Mutating a nanobody against a halobacterial UspA domain protein

The target was a UspA domain protein from Halobacteria: MVIVAAISDSDQSREIAARADELARAFDDRLHLVHVTEETEYTRIVEKQSGTRETDTGSVEDNAAGRAAEGLDEVVSADYEVVGRVGNPGKKVVEYAAEVDARYIVIGGRSRSPVGKALFGSVTQSILLNADRPVVTLTTPE

The starting binder was a nanobody, numbered sequentially like the target: QVQLVESGGGLVQAGGSLRLSCAASGSIDNIFGMGWYRQAPGKQRELVAAIVGSGKIIYADSVKGRFTLSRDNAKNTVYLQMNSLKPEDTAVYYCNVVADNSYWGQGTQVTVSS

Predicted complex (target, then binder):
Amino acid sequence: MVIVAAISDSDQSREIAARADELARAFDDRLHLVHVTEETEYTRIVEKQSGTRETDTGSVEDNAAGRAAEGLDEVVSADYEVVGRVGNPGKKVVEYAAEVDARYIVIGGRSRSPVGKALFGSVTQSILLNADRPVVTLTTPE
Amino acid sequence: QVQLVESGGGLVQAGGSLRLSCAASGSIDNIFGMGWYRQAPGKQRELVAAIVGSGKIIYADSVKGRFTLSRDNAKNTVYLQMNSLKPEDTAVYYCNVVADNSYWGQGTQVTVSS
């Protein structure tokens, strides 16, 4: 089967990828690192491309996923695939996980706020509420 | 199984014109973007023209006023009219459709001789 890890350009992506790699190796599963470019960001990037002659190979979303995955080979020992999509991040992660019949979705969360509550971003909350399969959520102590 | 099929490439003299077309072999839902990219030998792939968002058309500065992107009402076909072609327009031209997935054509060669 497949372990799907949702990554971004945040510092937490290394930890997400590392934990997803452990799960993939433990189950003898493939690892897919998924990055979702929001529609407004897609449009913004294409608008910027009109004034520059420098464009990476591949599509906007593939280049964004590649940038989000930079350096993750250092924390992943399994063979892995980097996947780029465009749309609503929470919705697209859930849809992709269903498409590949993922065993787990691995996502990040936020560290606890000063008031002691765990705070989740809107993307994490969307995945937790709408996923139809097990979700592994990482929190960073602070 | 959706495939993008490009056509209309070829060899043309500088100052000439070509029209590229790109048709999908199946239905594509929820399209966020459609357009053309190109890659010359030894260079990175670059934007040529794209329809994004609610229908805004974006052209690379290098092609503005010379190239025109248009779309069939069926929403599965996009055209690139290339006028006043220059040798620096020589490249493989790729159709790109961004929807629930990202689709790319195989590419069509455009060669502009001086």

All structures and effects on binding described here were computed from predictions of the interface, and none was measured.

With Gly53Leu in CDR2 and Asp100Asn in CDR3, the first candidate was predicted to bind less avidly than its parent, the starting design. In the parent, Gly53 grazed target Thr43, while Asp100 formed a salt bridge with target Lys92. The candidate could not be placed reliably on the target, and neither mutation could be singled out. Both were dropped.

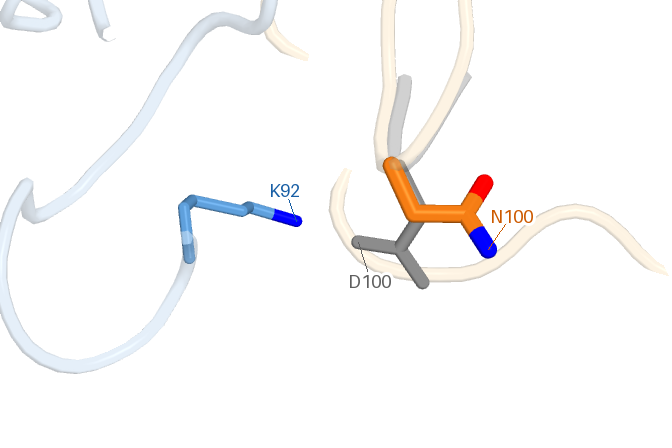
Asp100Asn near target Lys92, with the old side chain gray, the new one orange and the target blue. Dashes in these pictures mark polar contacts in a single prediction; the description keeps to bonds found in a majority of the models.

As far as predicted binding went, Gly53Pro was highly beneficial. Where glycine had only brushed target Thr43, proline rested against Glu39 and Tyr42 of the same helix. Binder Phe32 also reached Tyr42, and binder Asp100 gained a backbone hydrogen bond with target Val86, while binder Asn101 exchanged its hydrogen bond to target Arg85 for packing. The compact ring probably added contact surface while stiffening CDR2. This candidate became the parent.

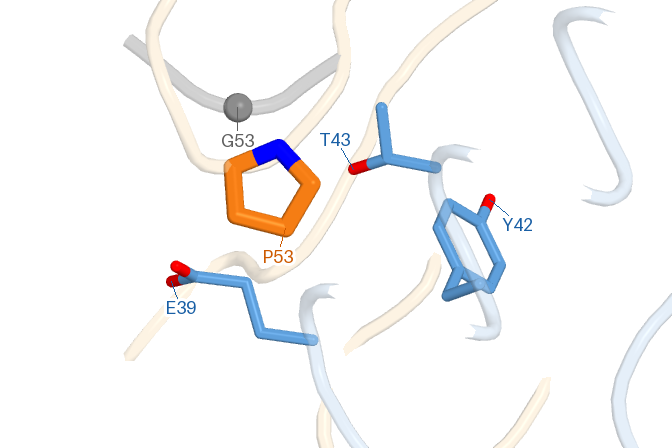
Gly53Pro with target Glu39, Tyr42 and Thr43.

Introducing Ser102His into CDR3 sharply decreased the computed affinity, so the parent stayed. Serine had hydrogen bonded to target Glu61 through both backbone and side chain, whereas the histidine variant had no dependable binding position. A bulky ring may not have fitted where the small hydroxyl did.

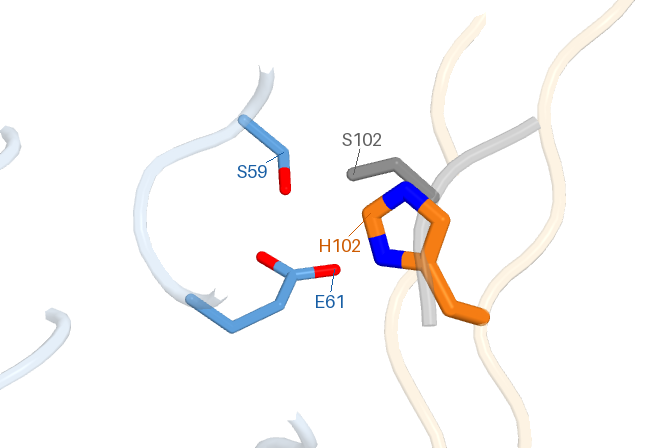
Ser102His with target Ser59 and Glu61.

In the Phe32Tyr variant, the binder's modelled hold on the target was much weaker. This CDR1 phenylalanine had lain against target Glu39, Tyr42, Val86 and Gly87. Tyrosine reached target Lys92 but left Tyr42, and CDR3 lost backbone hydrogen bonds to target Val86 and Glu61. Accommodating the added hydroxyl seemingly disturbed the neighbouring loop, and phenylalanine was kept.

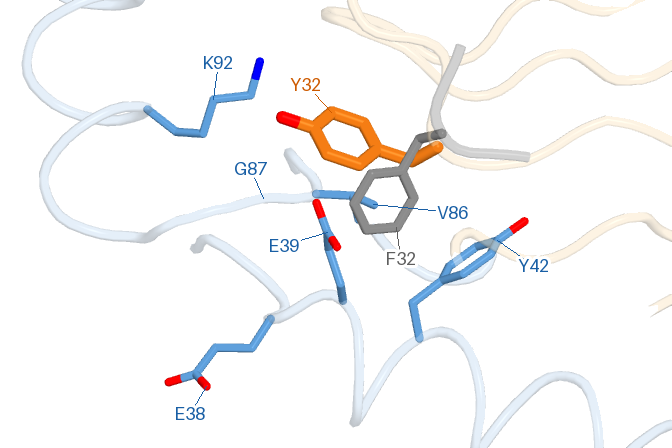
Phe32Tyr with target Glu39, Tyr42, Val86, Gly87 and Lys92.

Next came Asn96Ser with Asp100Ser, both in CDR3, and the result was predicted to be a looser binder than the parent. Binder position 96 gave up a marginal contact with target Tyr42. Position 100 kept its backbone bond to target Val86 but lost the salt bridge to Lys92, and binder Pro53 came away from the target helix. Either mutation could have been responsible, and neither was retained.

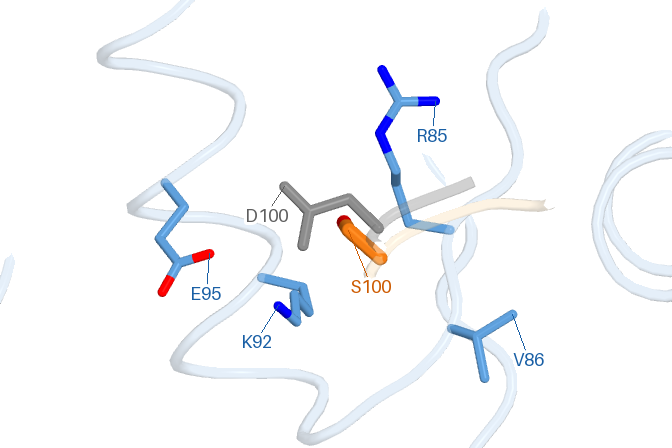
Asp100Ser with target Arg85, Val86, Lys92 and Glu95.

The computed interaction between the target and the variant combining Phe32Tyr and Ser102Gln suffered greatly. Tyrosine again traded target Tyr42 for Lys92. The longer glutamine hydrogen bonded to target Ser59 and Asp62 in place of Glu61. Since Phe32Tyr had been costly alone, glutamine's own effect was unclear, but its new bonds did not rescue the candidate, which was discarded.

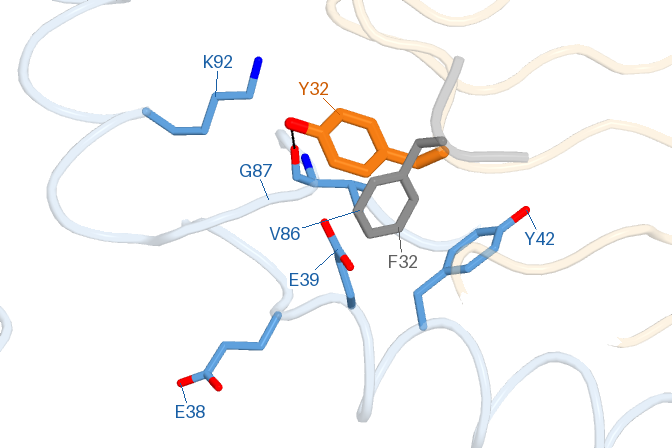
Phe32Tyr in the double mutant, with target Glu39, Tyr42, Val86 and Lys92.

With Phe32Pro, the binder was expected to bind far less avidly, and the parent stood. No trustworthy complex emerged. Proline presumably could not replace the broad aromatic surface spanning target Tyr42 and Val86, and it may also have bent CDR1.

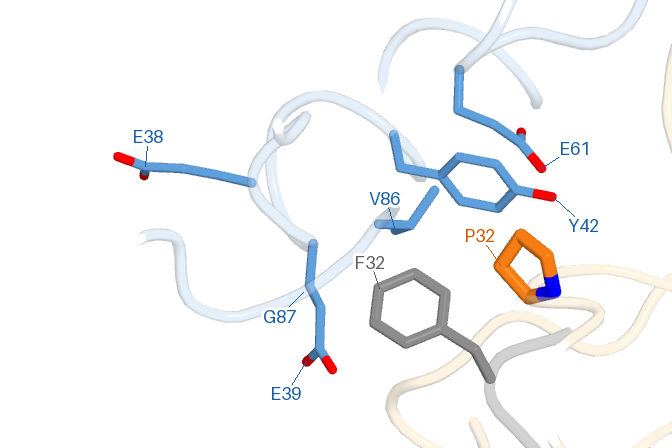
Phe32Pro with target Glu39, Tyr42, Val86 and Gly87.

For predicted binding, Ile58Val in CDR2 was detrimental. Valine touched the same target residues, Val46 and Glu47, but with one carbon fewer it may have fitted the helix less snugly. Elsewhere, binder Asp100 swapped its backbone bond with target Val86 for one with Arg85. Isoleucine was kept.

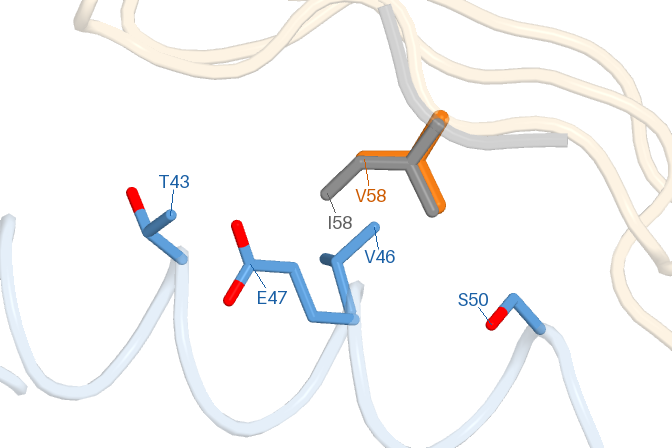
Ile58Val with target Thr43, Val46, Glu47 and Ser50.

Introducing Val98His into CDR3 greatly lowered the predicted affinity. Valine had nestled against target Tyr42 and Val86. Histidine held only Tyr42, and the backbone bond from binder Asp100 to target Val86 disappeared. A larger, polar ring appeared ill suited to this hydrophobic patch, and it was not adopted.

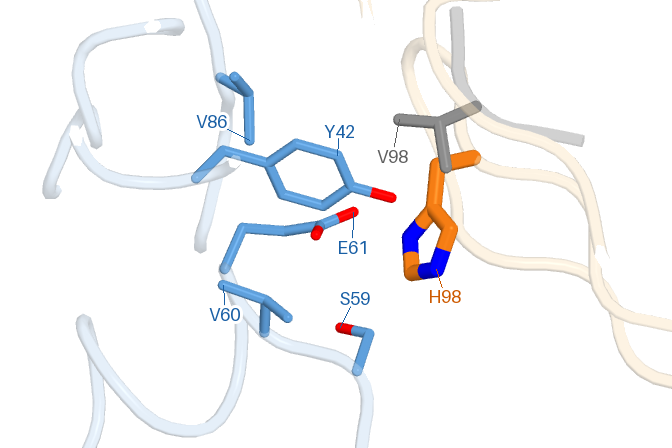
Val98His with target Tyr42, Val60, Glu61 and Val86.

In the Val98Phe variant, the binder's computed hold was weaker. Phenylalanine kept valine's partners and added target Val60, but binder Asp100 lost its backbone bond to target Val86 and its salt bridge to Lys92. The penalty was milder than with histidine, suggesting that hydrophobic character suited the site but extra bulk displaced the loop. Valine remained.

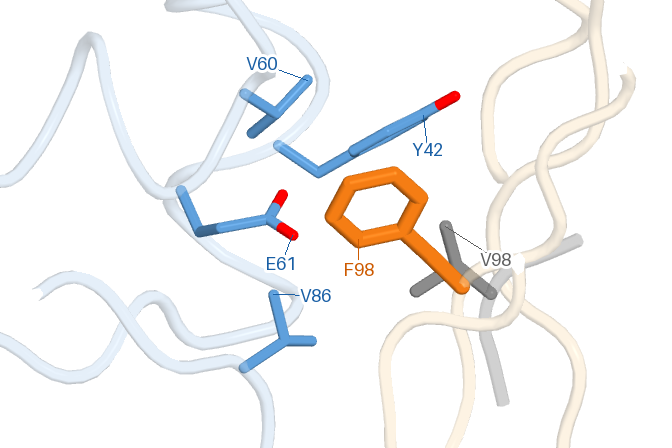
Val98Phe with target Tyr42, Val60 and Val86, the parent overlaid on the new pose.

The mutation evaluated next was Phe32Ser, which gave a much looser predicted binder and was set aside. Phenylalanine had bridged the target's helix and its Val86 strand, whereas the serine variant found no reliable placement. A short polar side chain probably left that space unfilled.

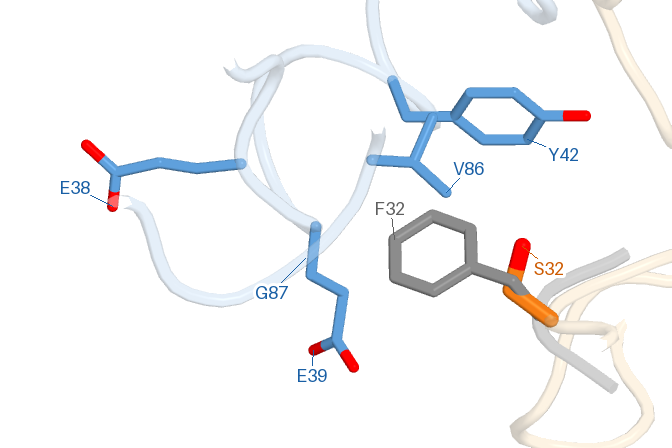
Phe32Ser overlaid on the parent's pose, with target Glu39, Tyr42, Val86 and Gly87.

The modelled interaction between the target and the variant carrying Ile58Leu and Ser102Val suffered badly. The nanobody docked differently: position 58 moved from target Val46 and Glu47 to Glu39, and position 102 from target Glu61 to Gln49. Valine lacks serine's hydroxyl and leucine branches differently from isoleucine, so either might have unsettled the original fit. The parent was retained.

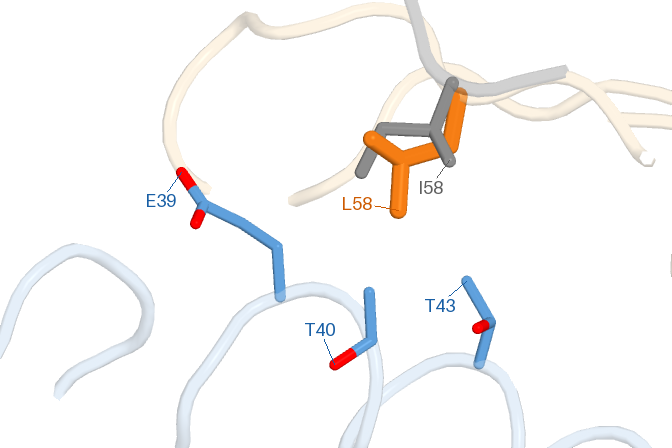
Ile58Leu with target Glu39, Thr40 and Thr43, the parent overlaid on the new pose.

With Ala99Val and Asn101Met in CDR3, the binder was predicted to bind more avidly, and this candidate became the parent. Valine, like alanine, only skimmed target Val86, and methionine lay against target Arg85 as asparagine had. Binder Asp100 lost its salt bridge to target Lys92 and sat near target Glu99 instead of Glu95. These contacts did not explain the gain. Methionine may have better covered arginine's aliphatic stem, or valine may have favored an extended backbone.

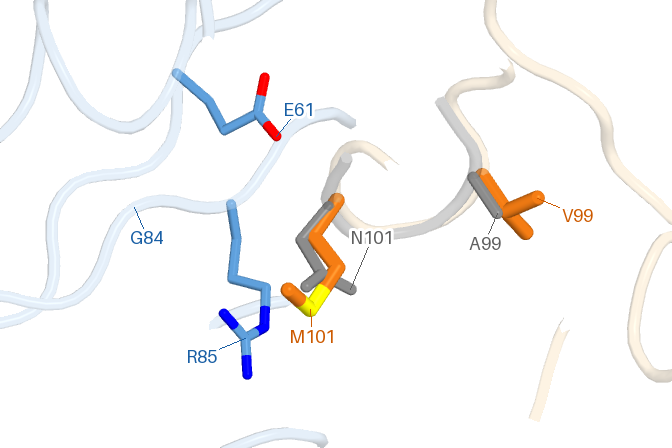
Asn101Met and Ala99Val with target Glu61, Gly84 and Arg85.

As far as computed binding went, Tyr59His in CDR2 was roughly neutral. Both rings made only glancing contact with target Ser50, which probably left little to gain or lose. Binder Lys43 no longer sat near the similarly charged target Arg53, without evident benefit. The parent was unchanged.

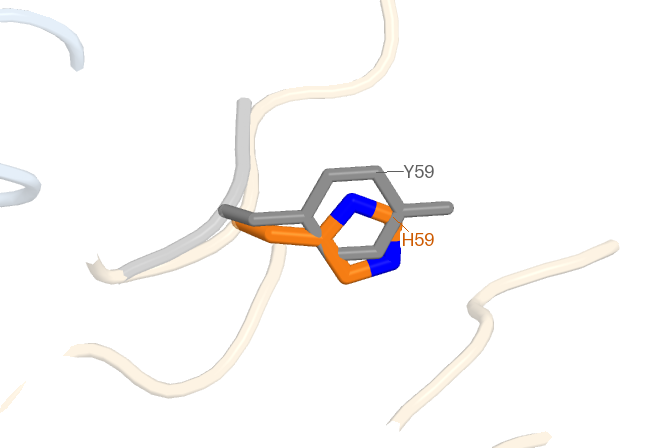
Tyr59His, with no target residue near enough to draw.

Introducing Tyr59Phe left the predicted affinity essentially unchanged. Phenylalanine skirted target Ser50 just as tyrosine had, suggesting that the hydroxyl contributed little at this edge of the interface. Tyrosine stayed.

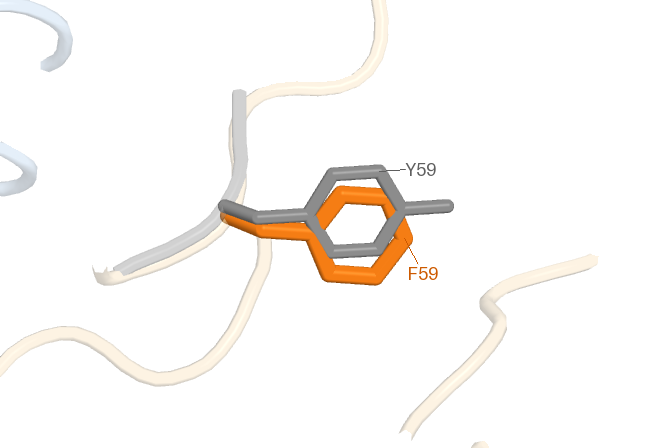
Tyr59Phe, with no target residue within drawing range.

In the variant with Ser54Asn in CDR2 and Val99Glu in CDR3, the binder's predicted hold was far weaker. The original residues had scarcely met target Glu39 and Val86, respectively, yet the candidate yielded no credible complex. Added negative charge may have been unwelcome on this acidic target, though the asparagine could also have mattered. Neither was carried forward.

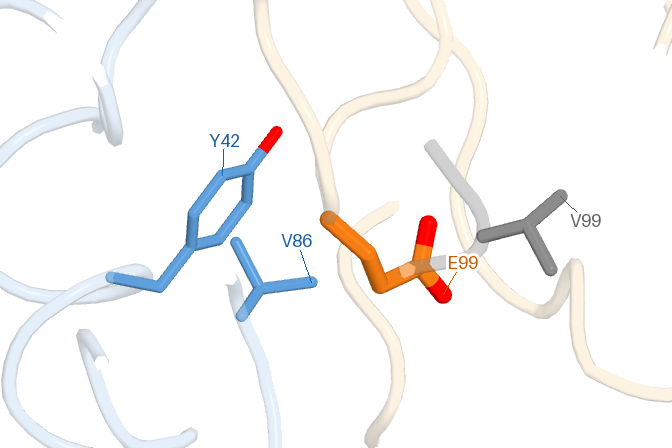
Val99Glu overlaid on the parent's pose, with target Tyr42 and Val86.

Val98Phe was then evaluated with the reversion Met101Asn, and the resulting binder was computed to be much looser than the parent. Valine had rested on target Val86 and methionine on target Arg85, but the candidate had no well-defined placement. It combined a previously unfavorable ring with the removal of half of a favorable pair, so both mutations may have contributed. It was rejected.

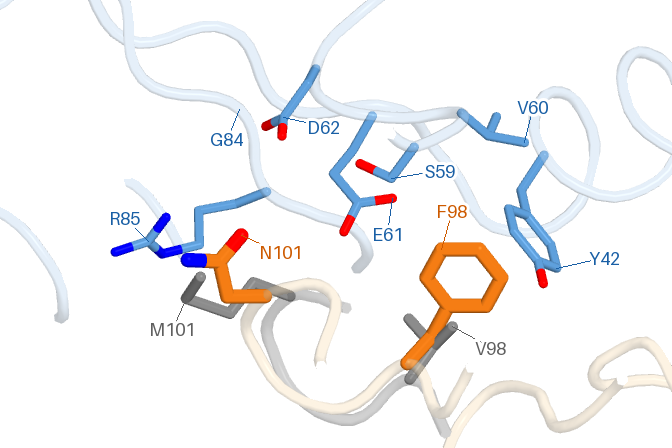
Met101Asn and Val98Phe with target Tyr42, Val60, Glu61 and Arg85.

The predicted interaction between the target and the variant with Ala50Pro and Asp100Ser suffered heavily, and the parent stood. In CDR2, proline pressed on target Val46, which alanine had hardly reached. Serine kept the backbone bond to target Val86, touched target Lys92 and removed a like-charge pairing with target Glu99. However, binder Tyr37 lost its hydrogen bond to target Gln49. These changes explained little of so large a drop, although proline may have strained the binder's backbone.

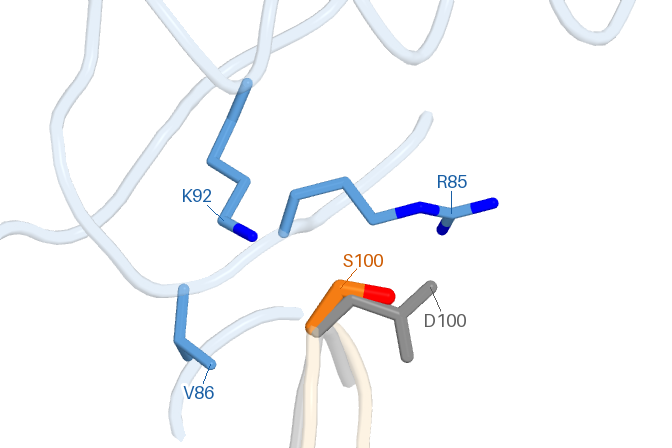
Asp100Ser with target Arg85, Val86 and Lys92.

The best design carried Gly53Pro, Ala99Val and Asn101Met, had a confidently modelled interface, and was predicted to bind far better than the start: QVQLVESGGGLVQAGGSLRLSCAASGSIDNIFGMGWYRQAPGKQRELVAAIVPSGKIIYADSVKGRFTLSRDNAKNTVYLQMNSLKPEDTAVYYCNVVVDMSYWGQGTQVTVSS

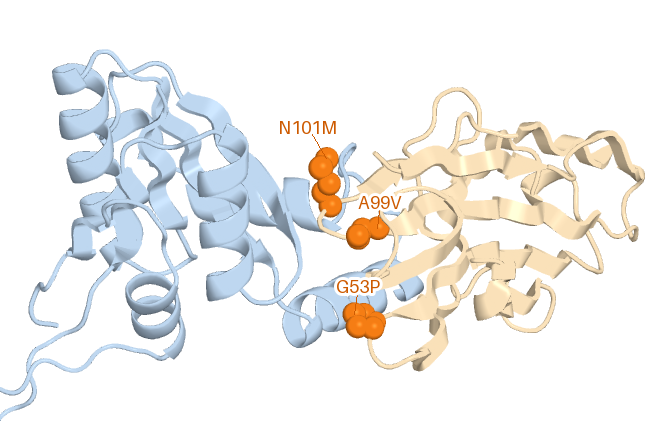
The final complex, with the target pale blue, the binder pale orange and the side chains from Gly53Pro, Ala99Val and Asn101Met as orange spheres.

The predictions favored a binder that covered the target helix running from Glu39 to Ser50 and the strand around Val86 with closely fitting nonpolar side chains. On the binder, that meant phenylalanine at 32, proline at 53, isoleucine at 58 and a compact valine at 98. Binder Leu47 and Val52 also lined the helix, while Tyr37 hydrogen bonded to target Gln49 and Lys56 paired with target Glu47, although these positions were never varied.

In CDR3, the predictions favored a small serine at 102 bonded to target Glu61, and valine at 99 together with methionine at 101. The backbone bond from binder position 100 to target Val86 was present in both improved designs but was not enough by itself, and the salt bridge to target Lys92 appeared dispensable. Aspartate remained the safest choice at 100, though its replacements were only tried alongside other mutations. Binder position 59 tolerated other rings.

The changes to avoid, by these predictions, were adding a hydroxyl or losing the aromatic ring at binder position 32, shortening 58, enlarging 98 or 102, and possibly placing a negative charge at 99. New contacts offered no predicted advantage when they came at the expense of the backbone pairing with target Val86.